# A nanobody against an Azospirillum SEC-C metal-binding domain-containing protein

Target sequence: MDFPPLALNSSTPKAVTNIIEEFCRSIAPAPPVFVPVVPEPTAVVSECFPNVAAKVERDGGEIAYGWSIWEWPEVFIEAEHHAVWRSPTGDLIDVTPRPEREKKVLFVPDPETVYDWESNRRIDNRRLAIADDPYLREFLENAAEMAAFMERKSVGLTVSFNPAELFPLASRQQVLLNYLAERYGKKGRGQNQRRVGRNDPCPCGSGKKFKKCHGND

Starting nanobody, numbered sequentially along the chain: QVQLVESGGGLAQAGGSLRLSCAASGRTETIGMSAWFRQPPGKEREFVAAGNVGSGIRYYADSVKGRFTISRDNAKNTVYLQMNSLKPEDTAVYYCAANPREGVFNPDLYDYWGQGTQVTVSS

The predicted pose of the binder on its target:
């Protein structure tokens, strides 16, 4: 199961704020550190575990397990299970290319939470709402529900599902993401979503207009 | 940045097979996930199959599990959909899609799309 950052607007934090530090401490005892991104020529986006394993095979060192931190500033923060390369001299380097070509990641070392090489299954992300917004909390809960759905549908390396069963979760995710973009929004990056008009029926199925339901916080 | 071109569609009889291809060009190293969607006549686009580039994990709609197989040739930057035991309800325009991020199943979240290839299955 692969769990990308929920929001396409999320990026590497620019600094370790108090709330980011507290979040990271709730995950693992080691402090967060910025790790430079120096992609290997053959490395694949989003495949950090195989990328680092290949690096260790070629150049020695070891796999350093932990979490990469994603932030939508003032909205929420998210930790994605990750690995970086520890060189034979002890330096941490992230060898996995970033989609936005970021030059560094914020990384929380966690040597006790390793990748399951036998199943290739990933651990769901850890998430913390920053804004006090019930629709944001529903968005984060929806993410956990989608992860659990996919886990239940897994047999070996094959996941199969009825798209009609996924549709309510995916449709709700889309509505909540559109709400968050409108309320907290940064325009543009990677987002091709149609906005729900204030007078459109709310996608939650209540029968109310969007402005009288999820669009009227 | 990424261009996708489907081929291999056409007419098949029920019980027959077709193999669709999706050739990628441009910044193909940025692709993390590839997928096939289809749009039956008069219906909305629906998920068919998807695969992560490196992990070997493959995703299928229940309606095609056991009949369709998604695969990838990394050397050619080409994704395939092998379609066996075809049924008339498989008739649709099939679209290849790609995204930098993994775990994406909603068509609205895919960054790159092919033009579509028609598959028609007669009874």
């Amino acid at each position: 199961m692969d769990f990308p950052p929920l929001a396409l607007n999320s990026s590497t934090p620019k600094a370790v704020t108090n709330i980011i530090e507290e979040f990271c401490r709730s995950i693992a005892p080691a402090p967060p550190v910025f790790v430079p991104v120096v992609p290997e020529p053959t490395a694949v986006v989003s495949e950090c575990f195989p990328n680092v394993a290949a690096k260790v095979e070629r150049d020695g060192g070891e796999i350093a397990y932990g979490w990469s931190i994603w932030e939508w500033p003032e909205v929420f923060i998210e930790a994605e299970h990750h690995a970086v390369w520890r060189s034979p001299t002890g330096d941490l380097i992230d060898v996995t290319p970033r989609p936005e070509r970021e030059k560094k990641v914020l990384f929380v070392p966690d040597p006790e939470t390793v990748y399951d090489w036998e199943s290739n299954r990933r651990i769901d992300n850890r998430r913390l709402a920053i804004a006090d917004d019930p629709y944001l909390r529903e968005f984060l809960e929806n993410a956990a529900e989608m992860a659990a759905f996919m886990e239940r549908k897994s047999v070996g390396l094959t996941v199969s599902f009825n798209p009609a069963e996924l549709f309510p979760l995916a449709s709700r995710q889309q509505v909540l993401l559109n709400y968050l973009a409108e309320r907290y929004g940064k325009k543009g990056r990677g987002q091709n979503q149609r906005r729900v008009g204030r007078n459109d029926p709310c996608p939650c199925g209540s029968g109310k207009k969007f402005k009288k339901c999820h669009g009227n916080d | 940045q990424v261009q996708l071109v489907e081929s291999g569609g056409g007419l098949a009889q029920a019980g027959g097979s077709l193999r669709l291809s999706c050739a990628a060009s441009g910044r193909t190293e940025t692709i993390g996930m590839s997928a096939w969607f289809r749009q039956p006549p008069g219906k909305e686009r629906e998920f068919v199959a998807a695969g992560n580039v490196g992990s070997g994990i493959r995703y299928y709609a229940d309606s095609v599990k056991g009949r369709f197989t998604i695969s990838r040739d990394n050397a050619k930057n080409t994704v395939y959909l092998q379609m066996n035991s075809l049924k008339p309800e498989d008739t649709a325009v099939y679209y290849c899609a790609a995204n930098p991020r993994e775990g994406v199943f909603n068509p609205d979240l895919y960054d790159y799309w092919g033009q579509g290839t028609q598959v028609t299955v007669s009874s």

All structures and binding effects here were computed rather than measured, and they may be mistaken.

## Arg27 to Trp and Arg101 to Thr

Mutating the binder's Arg27 to Trp and Arg101 to Thr was likely a wash for predicted binding. Arg27, in CDR1, had lain near a like charge, the target's Arg101. The binder's own Arg101, in CDR3, had packed against target Pro4 and hydrogen-bonded to the backbone of Pro5. Neither replacement held a steady contact, and in the shifted pose the binder's Thr30 met target Val44. Relief of repulsion may have offset the lost contacts. The starting design remained the template, the best design so far.

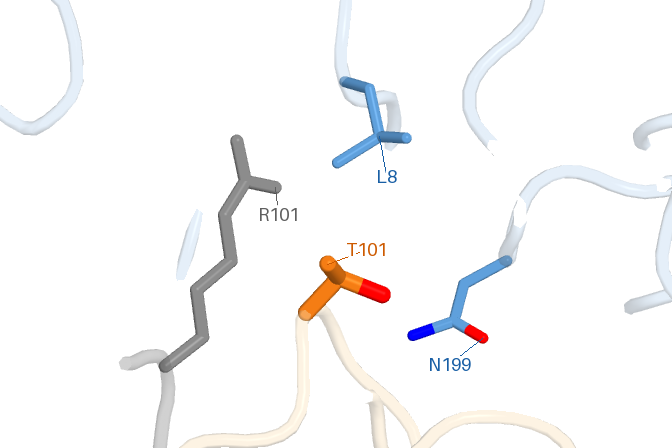
Arg101 to Thr near target Leu8 and Asn199, with the old binder laid onto the new pose; the old side chain is gray, the new one orange and the target's residues blue. Throughout, dashed lines are the polar contacts of just the one model drawn; the text goes by what most predictions agree on, which may be fewer bonds.

## Gly32 to Arg and Asn106 to Phe

The short version for Gly32 to Arg with Asn106 to Phe: better predicted binding. Position 32, in CDR1, only grazed target Val45 before and after. In CDR3, Asn106 had hydrogen-bonded to target Gln174, whereas Phe106 lay against Pro163, Leu166, Phe167 and Ala170, a nonpolar helical surface well suited to an aromatic ring. The pose shifted, and the binder's Ile57 reached target Met1. Covering the helical patch was the most plausible source of the gain, although the mutations were not tested separately. This mutant became the template.

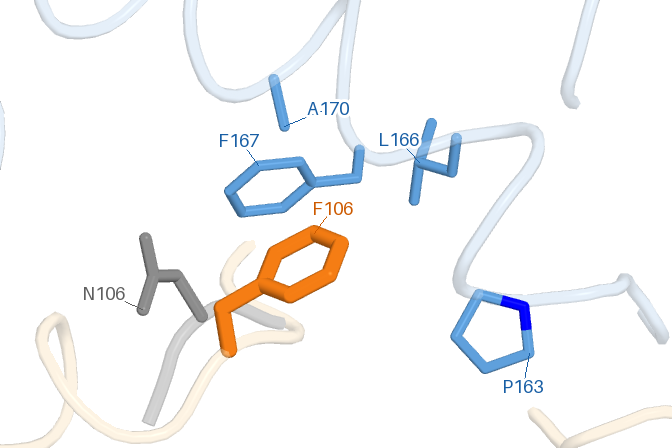
Asn106 to Phe with target Pro163, Leu166, Phe167 and Ala170, the old binder laid onto the new pose.

## Arg32 to Phe and Gly56 to Tyr

Arg32 to Phe with Gly56 to Tyr probably left the modelled binder holding the target less tightly. Phe32 merely brushed target Pro4 and Val45. Tyr56, in CDR2, packed on target Leu157, which glycine had scarcely reached. The pose moved, however, separating the binder's Ile57 from target Met1 and its Phe106 from Leu166. The new rings apparently offered too little in return, even though binder Glu102 also left the like charge of target Asp2. The template was kept.

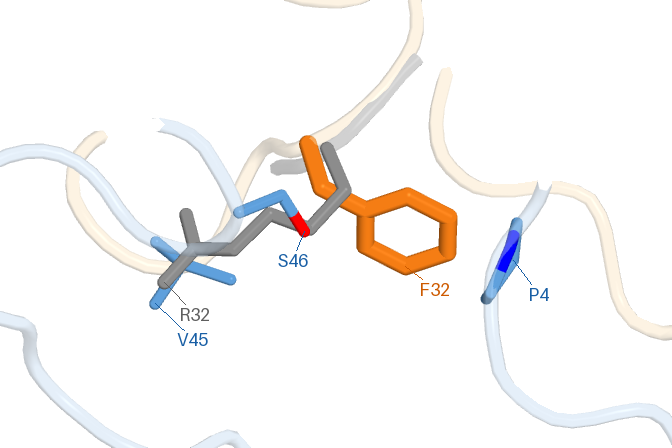
Arg32 to Phe with target Pro4, Val45 and Ser46, the old binder laid onto the new pose.

## Arg58 to Thr and Tyr59 to Asp

With Arg58 to Thr and Tyr59 to Asp, the complex was predicted to form far less readily. In the template, the backbone of CDR2 residue Arg58 hydrogen-bonded to the backbones of target Leu157 and Val159, while Tyr59 rested on Val159 and Phe161 of the same target strand. The mutant had no reliable pose, so its contacts could not be read. A carboxylate would be a poor substitute for a ring on this nonpolar surface, but Thr58 may have shared the blame. Both mutations were dropped.

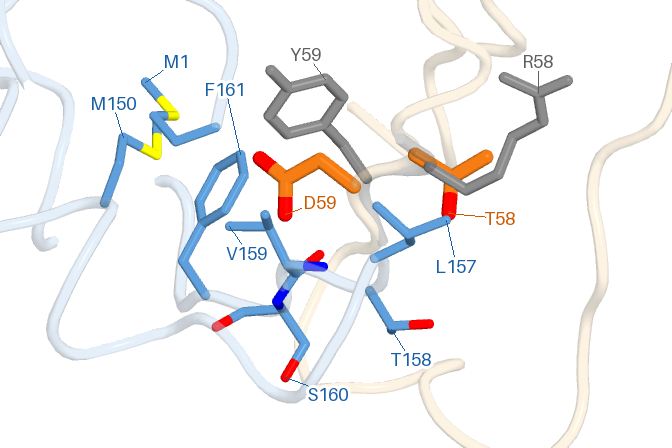
Tyr59 to Asp and Arg58 to Thr, laid onto the earlier pose, with target Met1, Met150 and Leu157 through Phe161.

## Gly56 to Ser and Tyr59 to Leu

Set against the template, the mutant with Gly56 to Ser and Tyr59 to Leu was a weaker predicted binder. Ser56 packed on target Leu157, but Leu59 retained only Phe161 and gave up Val159. As the pose shifted, the binder's Asp62 gained packing on target Asn162, while its Phe47 lost Pro163 and its Phe106 lost Leu166. Leucine perhaps lacked the breadth to cover the strand as tyrosine had. The template stood.

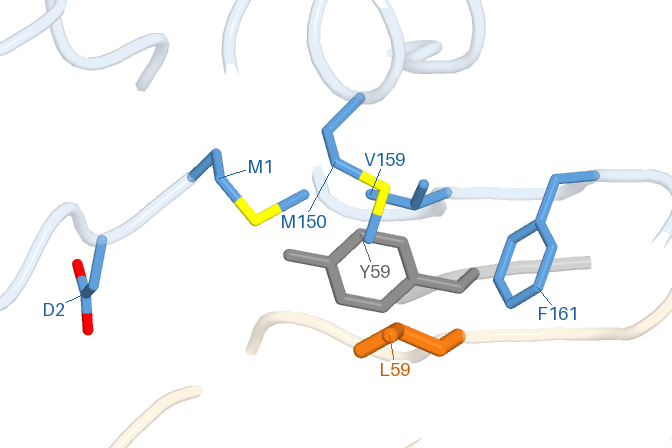
Tyr59 to Leu with target Met1, Asp2, Met150, Val159 and Phe161.

## Arg58 to Leu and Asp108 to Ile

Relative to the template, Arg58 to Leu with Asp108 to Ile made the computed interaction neither stronger nor weaker. Leu58 preserved the backbone bonds to target Leu157 and Val159, which need no particular side chain. In CDR3, Asp108 had barely reached target His214, and Ile108 packed on Val196 and Asp200. The altered pose added further contacts with the target's C-terminal region, at Gln193, Arg195 and Gly205, but took binder Phe106 off Leu166. The added contacts brought no net benefit, and neither mutation was retained.

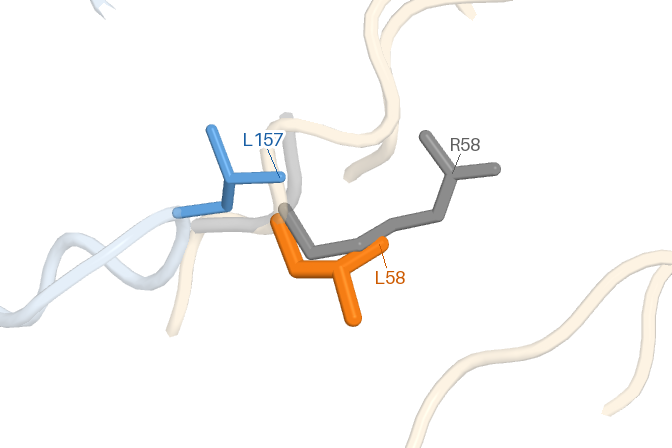
Arg58 to Leu beside target Leu157.

## Tyr59 to Trp and Phe105 to Tyr

Tyr59 to Trp with Phe105 to Tyr was likely a setback for predicted affinity. Trp59 still packed on target Val159 and Phe161, and Tyr105, in CDR3, kept phenylalanine's partners Met150, Phe161 and Leu166. The contacts therefore did not explain the decline. One possibility was the cost of placing a hydroxyl among nonpolar side chains. The template was unchanged.

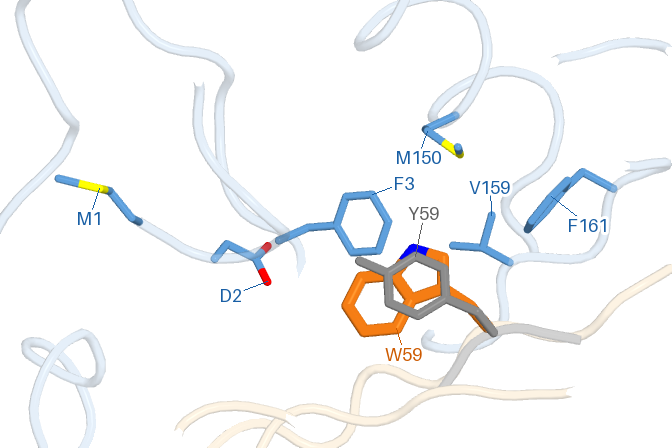
Tyr59 to Trp with target Met1, Asp2, Phe3, Met150, Val159 and Phe161.

## Ser55 to Gly and Gly56 to Arg

For Ser55 to Gly with Gly56 to Arg, the prediction in brief was better binding. Gly55 surrendered serine's hydrogen bonds to target Asp2 and Glu47. Arg56, however, turned a marginal position into an extensive contact: it formed a salt bridge and a backbone hydrogen bond with Glu47, hydrogen-bonded to Tyr115 and Asn120, and packed on Glu47, Pro50 and Leu157.

Nearby, the binder's Ile57 packed on target Arg122 and its Tyr59 hydrogen-bonded to that residue, while its Glu102 no longer lay near Asp2. Arginine seemed well matched to this site, with a long stem for packing and a charged tip able to donate hydrogen bonds in several directions. Gly55 may have helped the loop accommodate it. This mutant became the template.

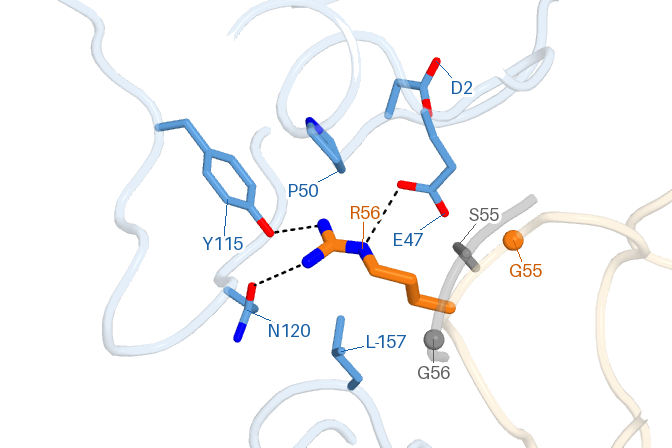
Gly56 to Arg and Ser55 to Gly with target Asp2, Glu47, Pro50, Tyr115, Asn120 and Leu157.

## Arg56 to Lys and Phe106 to Leu

According to the model, Arg56 to Lys with Phe106 to Leu probably left the binder holding the target far less tightly. Lys56 kept target Asn120 and Leu157 but lost Glu47, Pro50 and Tyr115. Leu106 covered Phe167 and Ala170 but no longer Pro163 or Leu166. The pose shifted, and the binder's Ile57 and Tyr59 both lost target Arg122. Conserving charge and hydrophobicity was not enough, which suggested that shape and reach mattered at one or both sites. The template was kept.

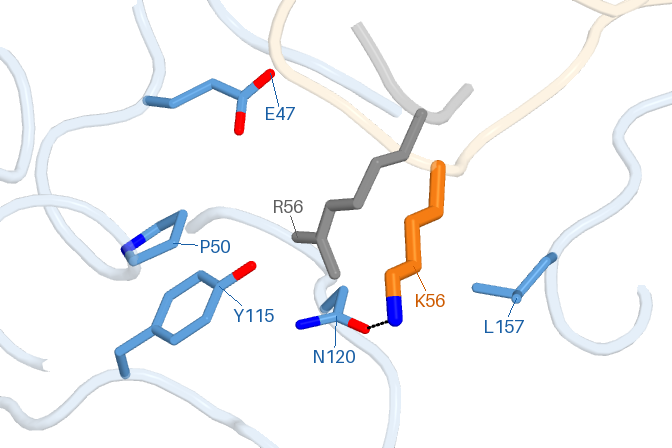
Arg56 to Lys with target Glu47, Pro50, Tyr115, Asn120 and Leu157.

## Arg58 to Tyr and Leu109 to Ile

After Arg58 to Tyr and Leu109 to Ile, the complex was expected to form less readily. Tyr58 maintained the backbone bonds to target Leu157 and Val159, and Ile109, in CDR3, packed on Gln174 as leucine had. The visible loss was the hydrogen bond from binder Tyr59 to target Arg122. A ring at 58 may have disturbed its neighbor, though the contacts offered only a thin explanation. Neither mutation was carried forward.

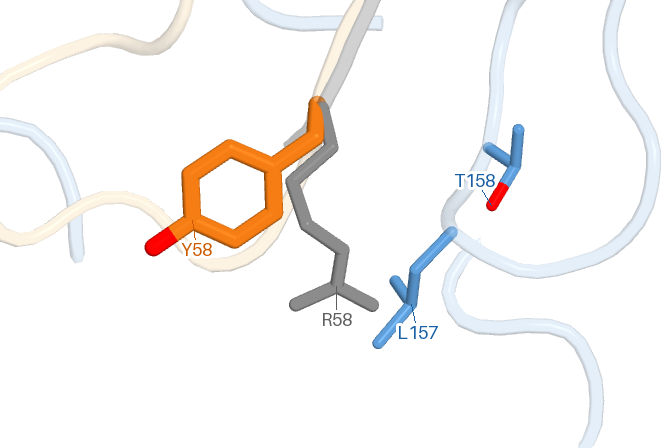
Arg58 to Tyr with target Leu157 and Thr158.

## Gly54 to Tyr and Arg58 to Tyr

The mutant with Gly54 to Tyr and Arg58 to Tyr was computed to be a weaker binder than the template. In CDR2, Gly54 had skimmed target Val44 and Glu47, whereas Tyr54 packed on Val44 and Val45. Tyr58 again kept the backbone bonds. Yet binder Arg56 lost target Pro50, and Ile57 and Tyr59 lost Arg122. Both Tyr58 mutants thus lacked the bond from Tyr59 to Arg122, hinting at a shared cause, although neither isolated it. The template stood.

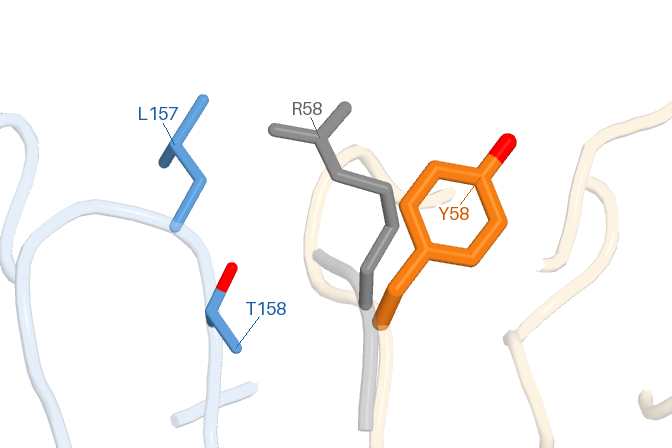
Arg58 to Tyr beside target Leu157 and Thr158, in the mutant that also carried Tyr54.

## Gly54 to Asp and Phe105 to Met

Compared with the template, Gly54 to Asp with Phe105 to Met made the predicted interaction much weaker. Asp54 pressed a negative charge against target Glu47. Met105 left Met150 and Phe161 for the helical patch of Pro163, Leu166, Phe167 and Ala170. In the shifted pose, binder Arg56 lost its backbone bond to Glu47 and its bond to Asn120, and approached the like charge of Arg122. New packing by the binder's Glu102 and Val104 did not compensate. Repulsion and the loss of the ring could both have contributed, and the mutant was set aside.

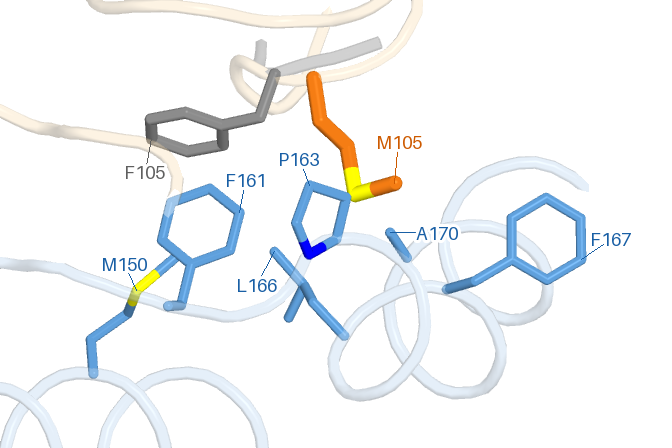
Phe105 to Met with target Met150, Phe161, Pro163, Leu166, Phe167 and Ala170.

## Arg58 to Lys and Tyr59 to Trp

Arg58 to Lys with Tyr59 to Trp likely made no difference to predicted binding. Lys58 preserved the backbone pairing. Trp59 still covered target Val159 and Phe161, though without tyrosine's contacts to Met150 and Arg122. Binder Arg56 lost its backbone bond to Glu47 and Ile57 left Leu157, while binder Arg101 gained a bond to the backbone of target Leu6. The contacts did not fully explain this tolerance, but the bond to Arg122 appeared dispensable here. The template was retained.

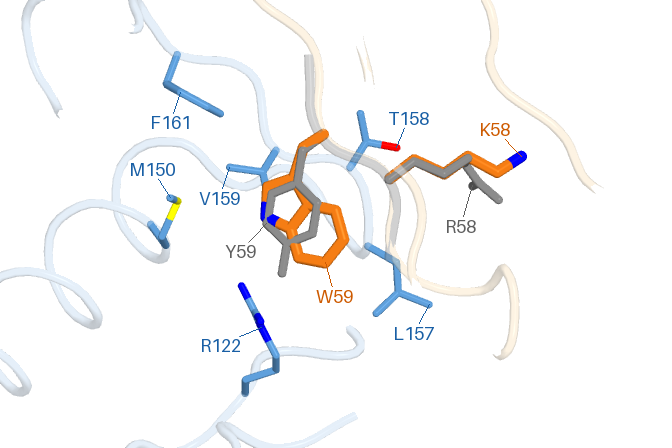
Tyr59 to Trp and Arg58 to Lys with target Arg122, Met150, Leu157, Thr158, Val159 and Phe161.

## Arg56 to Asp and Glu102 to Ser

In short, Arg56 to Asp with Glu102 to Ser gave far worse predicted binding. Asp56 kept only the packing on target Leu157, forfeiting the salt bridge and hydrogen bonds. Glu102, in CDR3, had only grazed target Pro4 and Ser46, and Ser102 made no lasting contact. The pose moved, with binder Tyr59 losing Arg122 and Met150, and Phe106 losing Pro163. A short acidic residue where arginine had paired with Glu47 was the likelier cause. Both mutations were discarded.

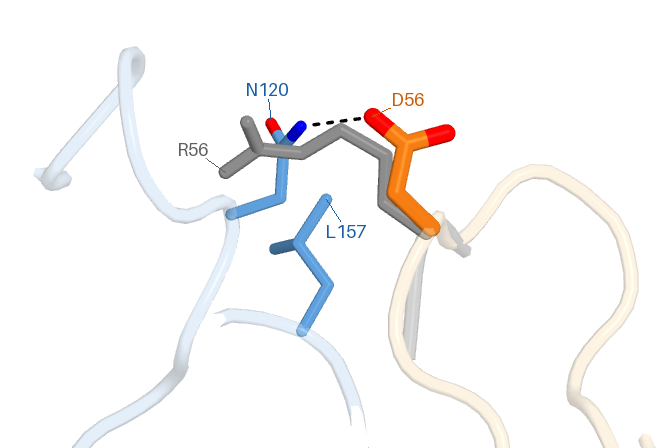
Arg56 to Asp with target Asn120 and Leu157, the old binder laid onto the new pose.

## Glu102 to Val and Phe105 to Tyr

Glu102 to Val with Phe105 to Tyr probably loosened the binder's predicted hold on the target. Val102 packed on target Leu6, Gln173 and Leu177. Tyr105 left Met150, spread onto the helical patch and hydrogen-bonded to the backbone of Pro163. The shifted pose also gave binder Glu29 a salt bridge to target Arg101, but cost Arg56 its packing and backbone bond with Glu47, and Phe47 its contact with Pro163. The new contacts seemed to come at the expense of more valuable ones, so the template was kept.

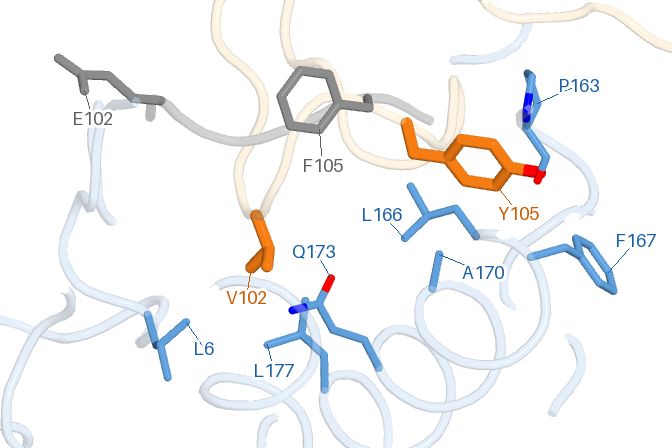
Phe105 to Tyr and Glu102 to Val with target Leu6, Pro163, Leu166, Phe167, Ala170, Gln173 and Leu177, the old binder laid onto the new pose.

## The final design and the target's preferences

The best design carried Gly32 to Arg, Ser55 to Gly, Gly56 to Arg and Asn106 to Phe. It was predicted to bind far better than the starting nanobody, with a confidently modelled interface.

Final sequence: QVQLVESGGGLAQAGGSLRLSCAASGRTETIRMSAWFRQPPGKEREFVAAGNVGGRIRYYADSVKGRFTISRDNAKNTVYLQMNSLKPEDTAVYYCAANPREGVFFPDLYDYWGQGTQVTVSS

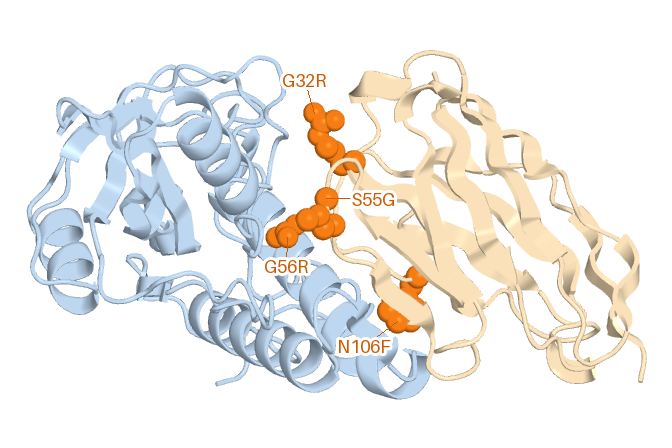
The whole final complex, with the target pale blue, the binder pale orange and the side chains that differ from the start as orange spheres.

The predictions favored a binder that paired its backbone with the target's Leu157 to Phe161 stretch through Arg58, Tyr60 and Asp62. Beside this pairing they favored an aromatic residue at 59 over Val159 and Phe161, Phe105 against Met150, Phe161 and Leu166, and Phe106 on the helical patch from Pro163 to Ala170. The polar site formed by target Glu47, Tyr115 and Asn120 was best served by arginine at 56, preceded by glycines at 54 and 55. Position 58 accepted leucine or lysine in the combinations tried.

Because every mutation was tested in a pair, the cautions remained inferences. The predictions disfavored acidic residues at binder positions 54, 56 and 59, smaller replacements for the residues at 56, 59, 105 and 106, and tyrosine at 54, 58 or 105. Extra peripheral contacts brought no predicted gain when the central ones were disturbed.